The target is an unannotated protein from Verrucomicrobiota.

Target sequence: MSYSLVFTRLEIPADDELALRWVKNKFQAHYDDERAPHSIFQRLHDALVDRFPCLSTLPEHERDDAVWVDGPLINNFSHDLAIVAFHFTRVEDVMPFVVETALKVGCTVFDLQGMNVYRPKHDSRN

Starting minibinder sequence: MLTEKEQLAVDLAEVMAFFAYFVFKRKVKENADNPEKLKRAKKSYIKNLEDAAQMVLDYIEAEEQ

Modelled complex:
Amino acid sequence: MSYSLVFTRLEIPADDELALRWVKNKFQAHYDDERAPHSIFQRLHDALVDRFPCLSTLPEHERDDAVWVDGPLINNFSHDLAIVAFHFTRVEDVMPFVVETALKVGCTVFDLQGMNVYRPKHDSRN
Amino acid sequence: MLTEKEQLAVDLAEVMAFFAYFVFKRKVKENADNPEKLKRAKKSYIKNLEDAAQMVLDYIEAEEQ
């Protein structure tokens, strides 16, 4: 069982329902995109795995505590889109961190099961 | 006949199913020599499809209220 979030660094429609439909239109292009992840997505990935390590890097006795459903997590990061999935039982402790982290690096977050859109602020802090 | 919200639920379930399929394909390749891990990967894939379908059913029931 998994809970999926999609991230984008691209401009999206301002209306949440239109933005969620935009994800469907872009999602197939994600898997056709052979470019390396944008540096924003590399930073996002590194922050996520720092807090919740990839399954492949955990000691054997800690693998049952892994939050991600597959690894390496970076394999689902493209240039403009990224997707992660974590165990459904971990939504309450994992999701707030993942959303906050993505917004800090300037990514929009799409919560597919909840039909929610989390949008970054325009400003960066000095 | 689907409402706009029901159609959105279907669209997002298709994204979830597509991702579940890609994860499944990768697990099959990585665990070709491990029958127990393949069995778990198959069960996990089916469960992910069921979860996507259940999301659609929940929205259909809400719209019919």

All structures here are predicted, and every verdict on binding is computed from them rather than measured.

## Mutant 1: E4W, L12F, K47G

Editing the binder with E4W, L12F and K47G is predicted to destabilize the complex. In the starting design, binder L12 sits against target L20, L112 and M115, binder E4 makes a backbone hydrogen bond to target R21, and binder K47 grazes target M1. The mutant cannot be placed reliably, so crowding by the larger phenylalanine is only one possible cause. The starting sequence remains the working design, the best so far and the base for new edits.

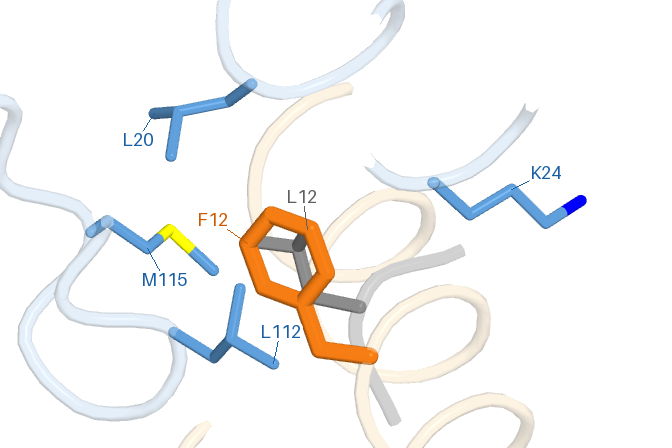
Binder edit L12F is shown with the old side chain in gray, the new one in orange, and target L20, K24, L112 and M115 in blue. Throughout, dashed lines are the polar contacts of just the one model drawn; only those that persist from model to model count as bonds in the text.

## Mutant 2: V15Y, N48W

The pair V15Y and N48W is expected to reduce affinity and is dropped. V15, on the binder's first helix, contacts target K24, F27 and L112, while N48, on its second, only skims target S2. Tyrosine may be too large for the valine's space, but no dependable arrangement emerges to check this.

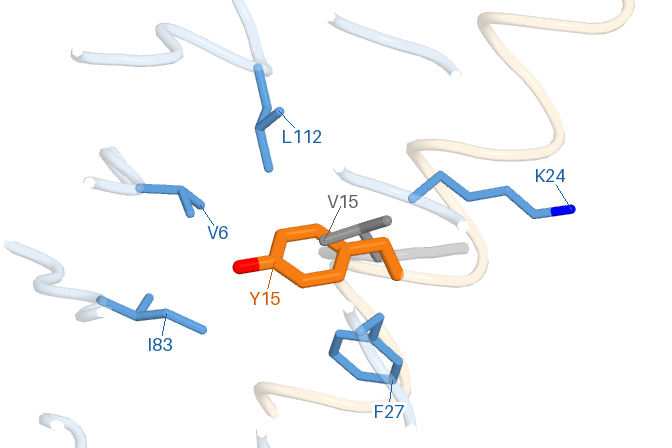
Binder edit V15Y appears among target V6, K24, F27, I83 and L112.

## Mutant 3: F18P, R26W, D51E

Together, F18P, R26W and D51E are predicted to destabilize the complex severely. In the working design, binder F18 meets target F27 and Q28, and binder D51 meets target M1. Binder R26 forms a salt bridge with target D70 and a hydrogen bond to target N76. The new contacts are uncertain, but proline tends to disrupt helices and tryptophan cannot replace arginine's charge. None of the edits is kept.

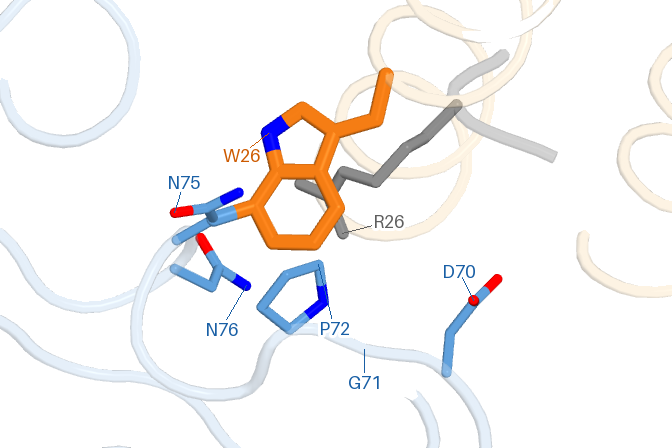
Binder edit R26W is drawn beside target D70, N75 and N76.

## Mutant 4: L8W, R26S, K47F

Expected affinity falls sharply with L8W, R26S and K47F, so the working design stands. Binder L8 normally nestles among target L20, R21 and M115, where tryptophan may not fit. Serine at binder position 26 also gives up the charge that pairs with target D70. With no trustworthy model of the bound mutant, both explanations are inferences.

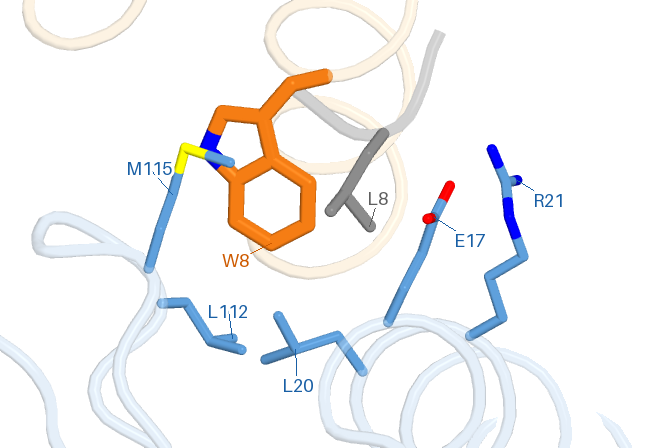
Target E17, L20, R21, L112 and M115 surround binder edit L8W.

## Mutant 5: D11W, F18W, F19K

A large predicted destabilization follows D11W, F18W and F19K, and all are discarded. Before editing, binder D11 forms salt bridges with target R21 and K24, and binder F19 rests on target F27, N76, I83 and A85. Putting a lysine on that largely nonpolar patch is plausibly costly, although the mutant's position is unresolved and the tryptophans may contribute.

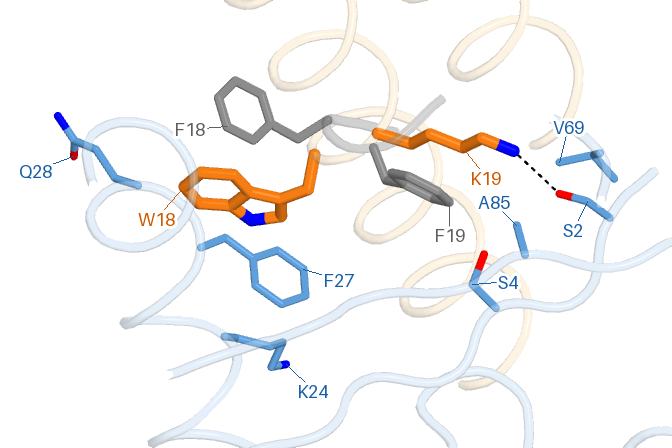
Binder edits F19K and F18W are shown with target residues including K24, F27, Q28 and A85.

## Mutant 6: L8E, E14D, F22L

Combining L8E, E14D and F22L is expected to reduce affinity greatly, and the set is rejected. The edits put a charge by target L20 and M115, shorten the acid that pairs with target K24, and remove the ring that meets target Y31. Any of these could matter, and the prediction gives no reliable geometry to separate them.

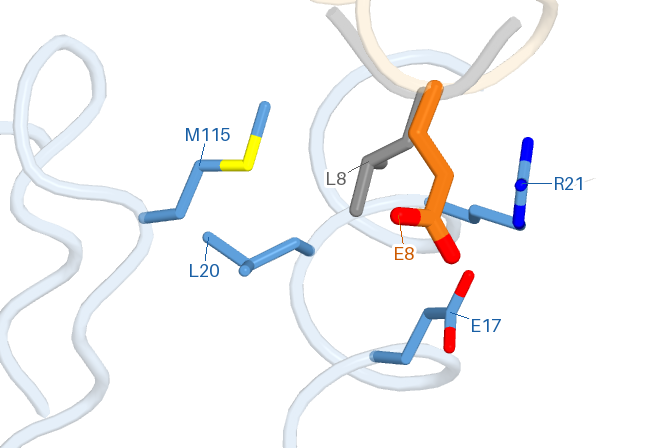
Binder edit L8E is overlaid on the earlier design's pose near target E17, L20, R21 and M115.

## Mutant 7: L12I

On its own, L12I leaves predicted affinity about the same. Isoleucine keeps the contacts with target L112 and M115 but loses the one with target L20. This suggests some latitude in aliphatic shape here. The working design keeps L12.

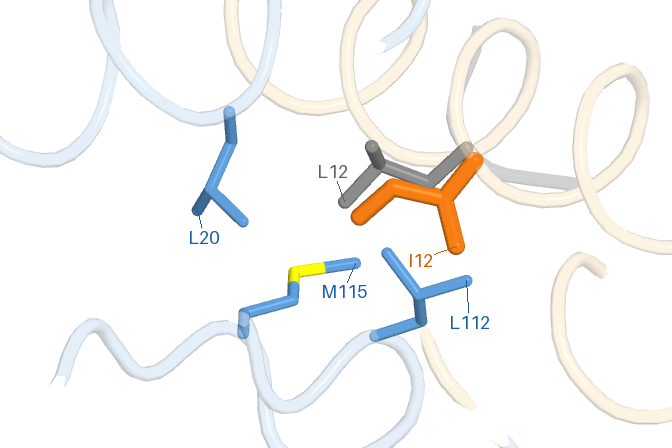
Binder edit L12I is seen with target L20, L112 and M115.

## Mutant 8: L8I, M16I

L8I with M16I is predicted to stabilize the complex, and both enter the working design. Binder I8 retains target L20, R21 and M115 as neighbors and adds target E17, while binder position 16 shifts from target Q113 to the nonpolar L112. Nearby, target R21 gains packing from binder D11 and loses its backbone hydrogen bond with binder E4. A better hydrophobic fit is a reasonable reading, though neither edit can be credited alone.

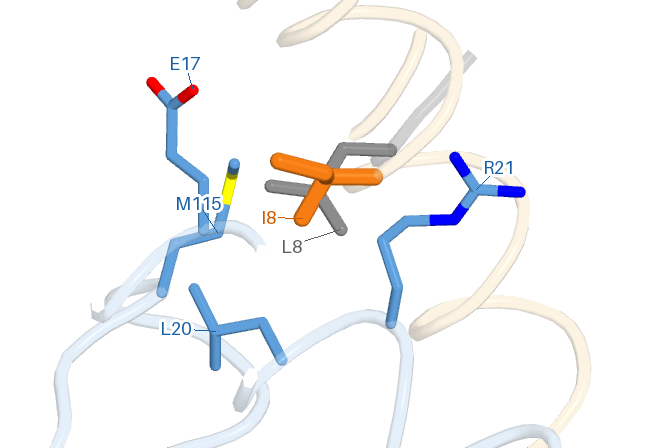
Binder edit L8I lies among target E17, L20, R21 and M115.

## Mutant 9: D11Y

Predicted stability is essentially unchanged by D11Y, which is not adopted. Tyrosine still lies against target R21 and K24 but cannot form the aspartate's salt bridges. New hydrogen bonds, from binder Q7 to target R21 and from binder Y59 to the backbone of target Q113, may offset that loss.

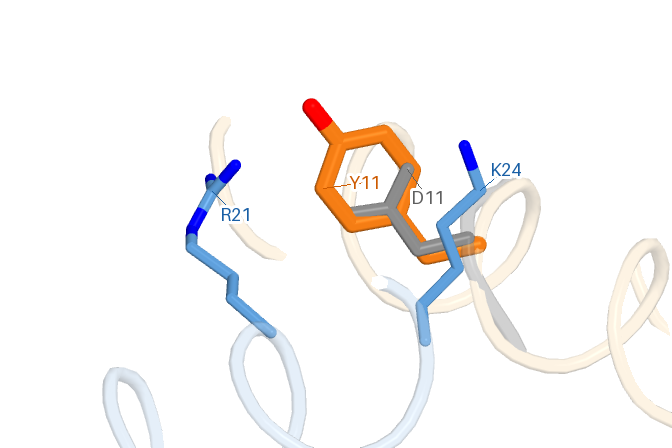
Binder edit D11Y is drawn with target R21 and K24.

## Mutant 10: V15I, F18G, H-bonding aside, F22H

The combination of V15I, F18G and F22H is expected to enhance affinity and is carried forward. Binder I15 reaches target V23 in addition to target K24, F27 and L112. Binder G18 gives up the old ring's contact with target F27 and only brushes target Y31, which binder H22 contacts as phenylalanine did. Elsewhere, binder A9 gains target M115, and binder D11 loses its packing against target R21. Isoleucine's extra carbon may fill spare room, but the edits are not tested separately.

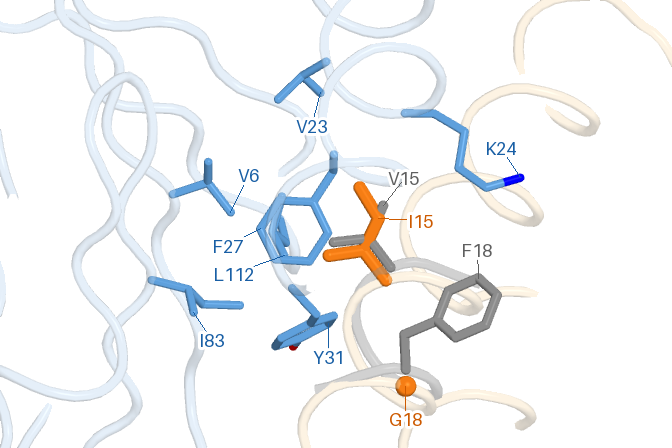
Binder edits V15I and F18G appear with target residues including V23, K24, F27, Y31 and L112.

## Mutant 11: K37H

K37H makes no appreciable difference to expected affinity. The lysine, on the binder's second helix, has only a glancing contact with target E60, and histidine finds no consistent partner. Little seems to be at stake in this design, and binder K37 stays.

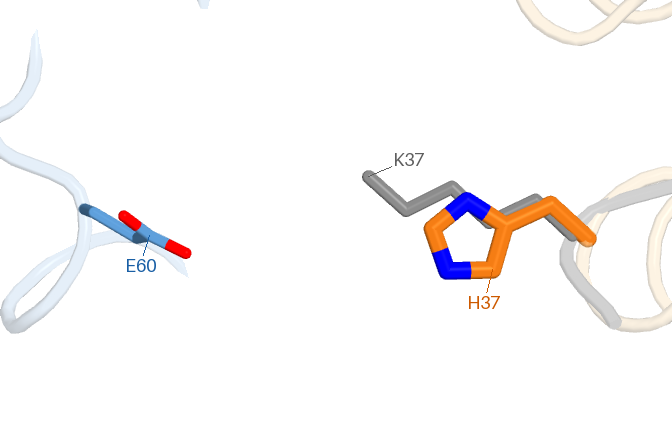
Binder edit K37H is shown with target E60.

## Mutant 12: E14I

The complex is predicted to be about as stable with E14I as without it. Isoleucine loses the salt bridge to target K24 but still leans on that residue. As at binder position 11, this one charge pair appears dispensable, perhaps because lysine also offers a hydrocarbon stem to lie against. The working design retains E14.

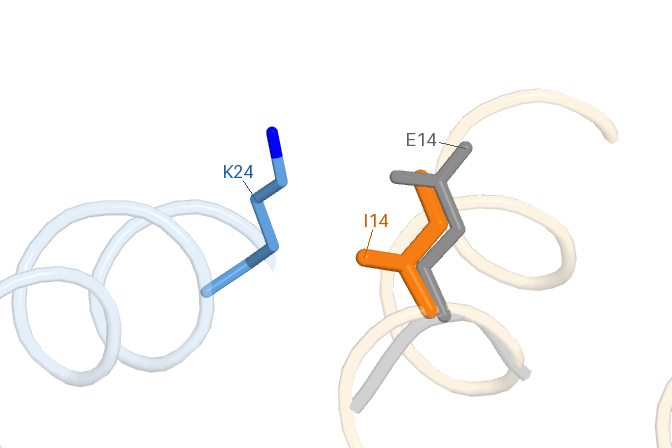
Binder edit E14I sits beside target K24.

## Mutant 13: Y59Q

Y59Q is predicted to stabilize the complex and joins the working design. Tyrosine rests against target M115, whereas glutamine hardly reaches it, so the local contacts do not explain the gain. Farther along the same helix, binder N48 acquires a hydrogen bond to the backbone of target S2, which may reflect a small resettling of the helix.

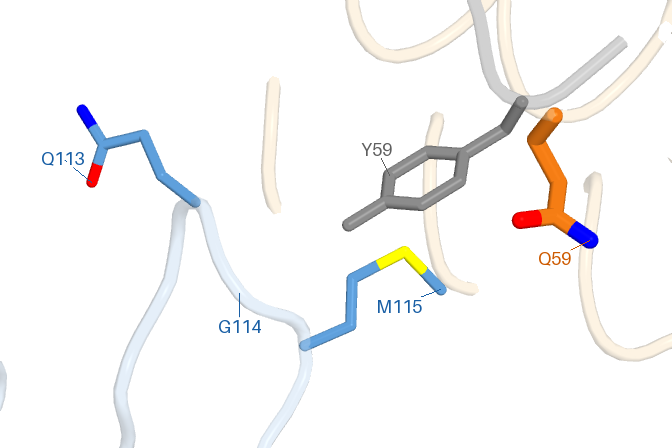
Binder edit Y59Q is drawn near target Q113, G114 and M115.

## Mutant 14: I8K

The single edit I8K is expected to reduce affinity drastically and is rejected. Binder I8 contacts target E17, L20, R21 and M115, and with lysine there the binder has no well-defined placement. The likely problem is a charge against nonpolar target L20 and M115, perhaps with repulsion from target R21. The mutant containing L8E also fits a dislike of charge here.

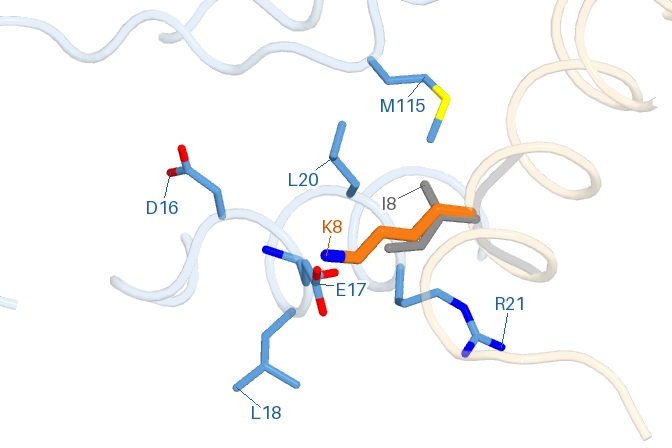
Binder edit I8K is superimposed on the earlier design's pose by target E17, L20, R21 and M115.

## Mutant 15: E14M, F19L, R26D

With E14M, F19L and R26D, the complex is predicted to be far less stable, and none is retained. Binder E14 had paired with target K24, binder F19 had covered target N76, I83 and A85, and binder R26 had paired with target D70. The new interface is too uncertain to read. Still, an aspartate facing target D70 should be repelled, and leucine may fill the phenylalanine's site poorly.

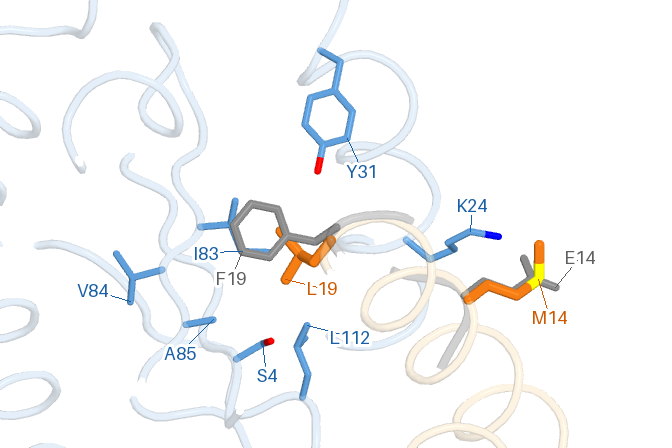
Binder edits F19L and E14M are laid onto the earlier design's pose with target residues including K24, Y31, I83 and A85.

## Mutant 16: V23I, K47E, N48D

Enhanced affinity is expected from V23I, K47E and N48D, making this mutant the working design. Binder E47 hydrogen-bonds to the backbone of target M1, where lysine simply made contact. Binder D48 preserves the hydrogen bonds to target S2, and binder I23 stays against target D70. In addition, binder F19 reaches target V84, and binder R26 bonds to the backbone of target N75. Acidic side chains may suit the donors at the target's amino terminus, though each edit's share is unknown.

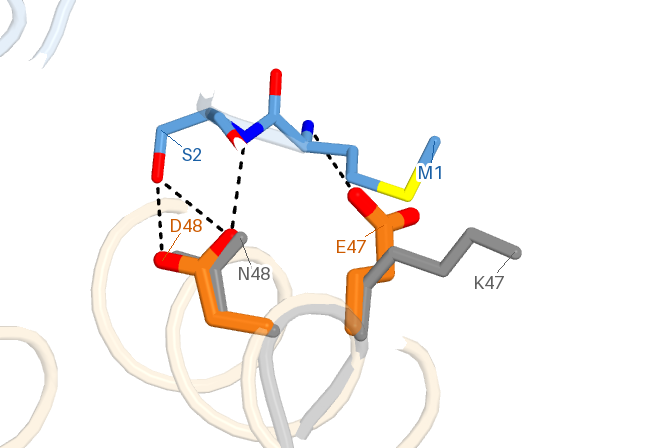
Binder edits N48D and K47E appear beside target M1 and S2.

## Mutant 17: D11W, G18Y

D11W plus G18Y is predicted to destabilize the complex, and neither is kept. Binder W11 touches target R21 and K24 without the former salt bridges, while binder Y18 reaches target F27 and Y31. Meanwhile, binder Q7 and I8 lose target R21, and binder F19 loses target Y31. Since D11Y was tolerated, lost charge alone seems an unlikely cause, and the added bulk may instead displace neighboring contacts.

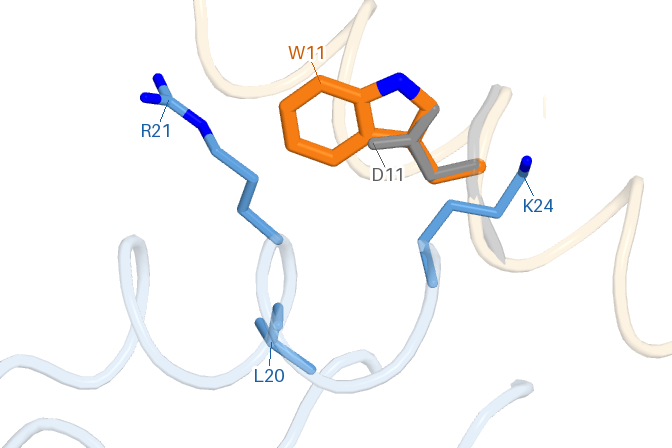
Binder edit D11W is seen with target L20, R21 and K24.

## Mutant 18: I8Y

A steep reduction in affinity is predicted for I8Y, so isoleucine stays. Tyrosine adds a hydrogen bond to target E17 and still meets target R21, but it leaves target L20 and M115. Target R21 also loses its salt bridge with binder E4 and its contact with binder Q7, and binder A9 parts from target M115. The ring apparently fits this site poorly, and the new bond does not make up for the lost packing.

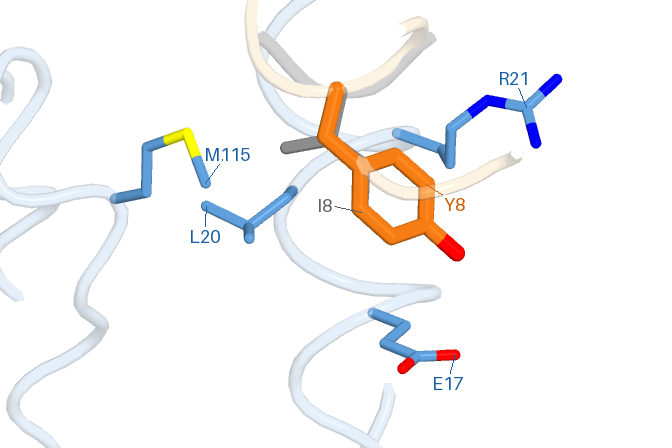
Binder edit I8Y is shown among target E17, L20, R21 and M115.

## Mutant 19: H22W

H22W is predicted to destabilize the complex strongly and is not adopted. Histidine contacts target Y31, while tryptophan spreads over target F27, Y31, N76 and S78. However, binder R26 loses its hydrogen bond to target N76, binder Q7 leaves target R21, and a salt bridge now present between binder K37 and target E60 breaks. The large ring probably shifts the binder, so that broader local contact comes at a cost across the interface.

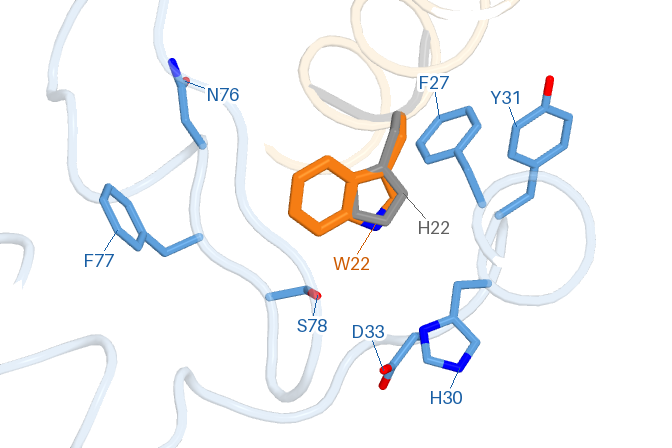
Binder edit H22W is shown, with the old binder laid onto the new pose, near target F27, Y31, N76 and S78.

## The resulting design

The best design overall is mutant 16, which carries L8I, V15I, M16I, F18G, F22H, V23I, K47E, N48D and Y59Q. Its interface is modelled with confidence, and its expected affinity is far above that of the starting design.

Final sequence: MLTEKEQIAVDLAEIIAGFAYHIFKRKVKENADNPEKLKRAKKSYIEDLEDAAQMVLDQIEAEEQ

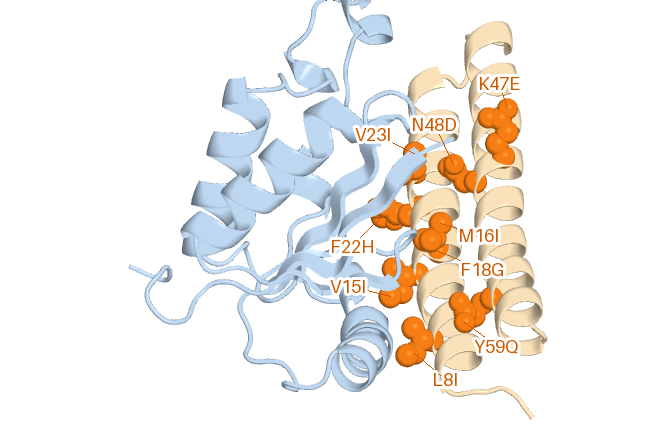
The whole final complex has the target in pale blue, the binder in pale orange, and side chains that differ from the start as orange spheres.

## What this target wants

The predictions favor a first helix with medium-sized aliphatic side chains at binder positions 8, 12, 15 and 16, facing target L20, V23, F27, L112 and M115. Position 8 is the clearest case: leucine and isoleucine fit, whereas lysine or tyrosine alone greatly lowers expected affinity. Farther along, the favored design keeps binder F19 against target I83, V84 and A85, and binder R26 against target D70 and N76. Every mutant that changes either fares much worse in prediction, although always alongside other edits.

Around this core, the models favor a moderate ring such as histidine at binder position 22, glutamine over tyrosine at 59, and hydrogen-bond acceptors at 47 and 48 for target M1 and S2. Binder position 18 needs no large side chain. Binder positions 11 and 14 lie against target K24, and either can lose its acid individually with little predicted effect.

The predictions argue against charge or a large ring at binder position 8 and against tryptophan at 22. More tentatively, they disfavor proline within the first helix, tyrosine at 15, a charge at 19 and loss of the positive charge at 26.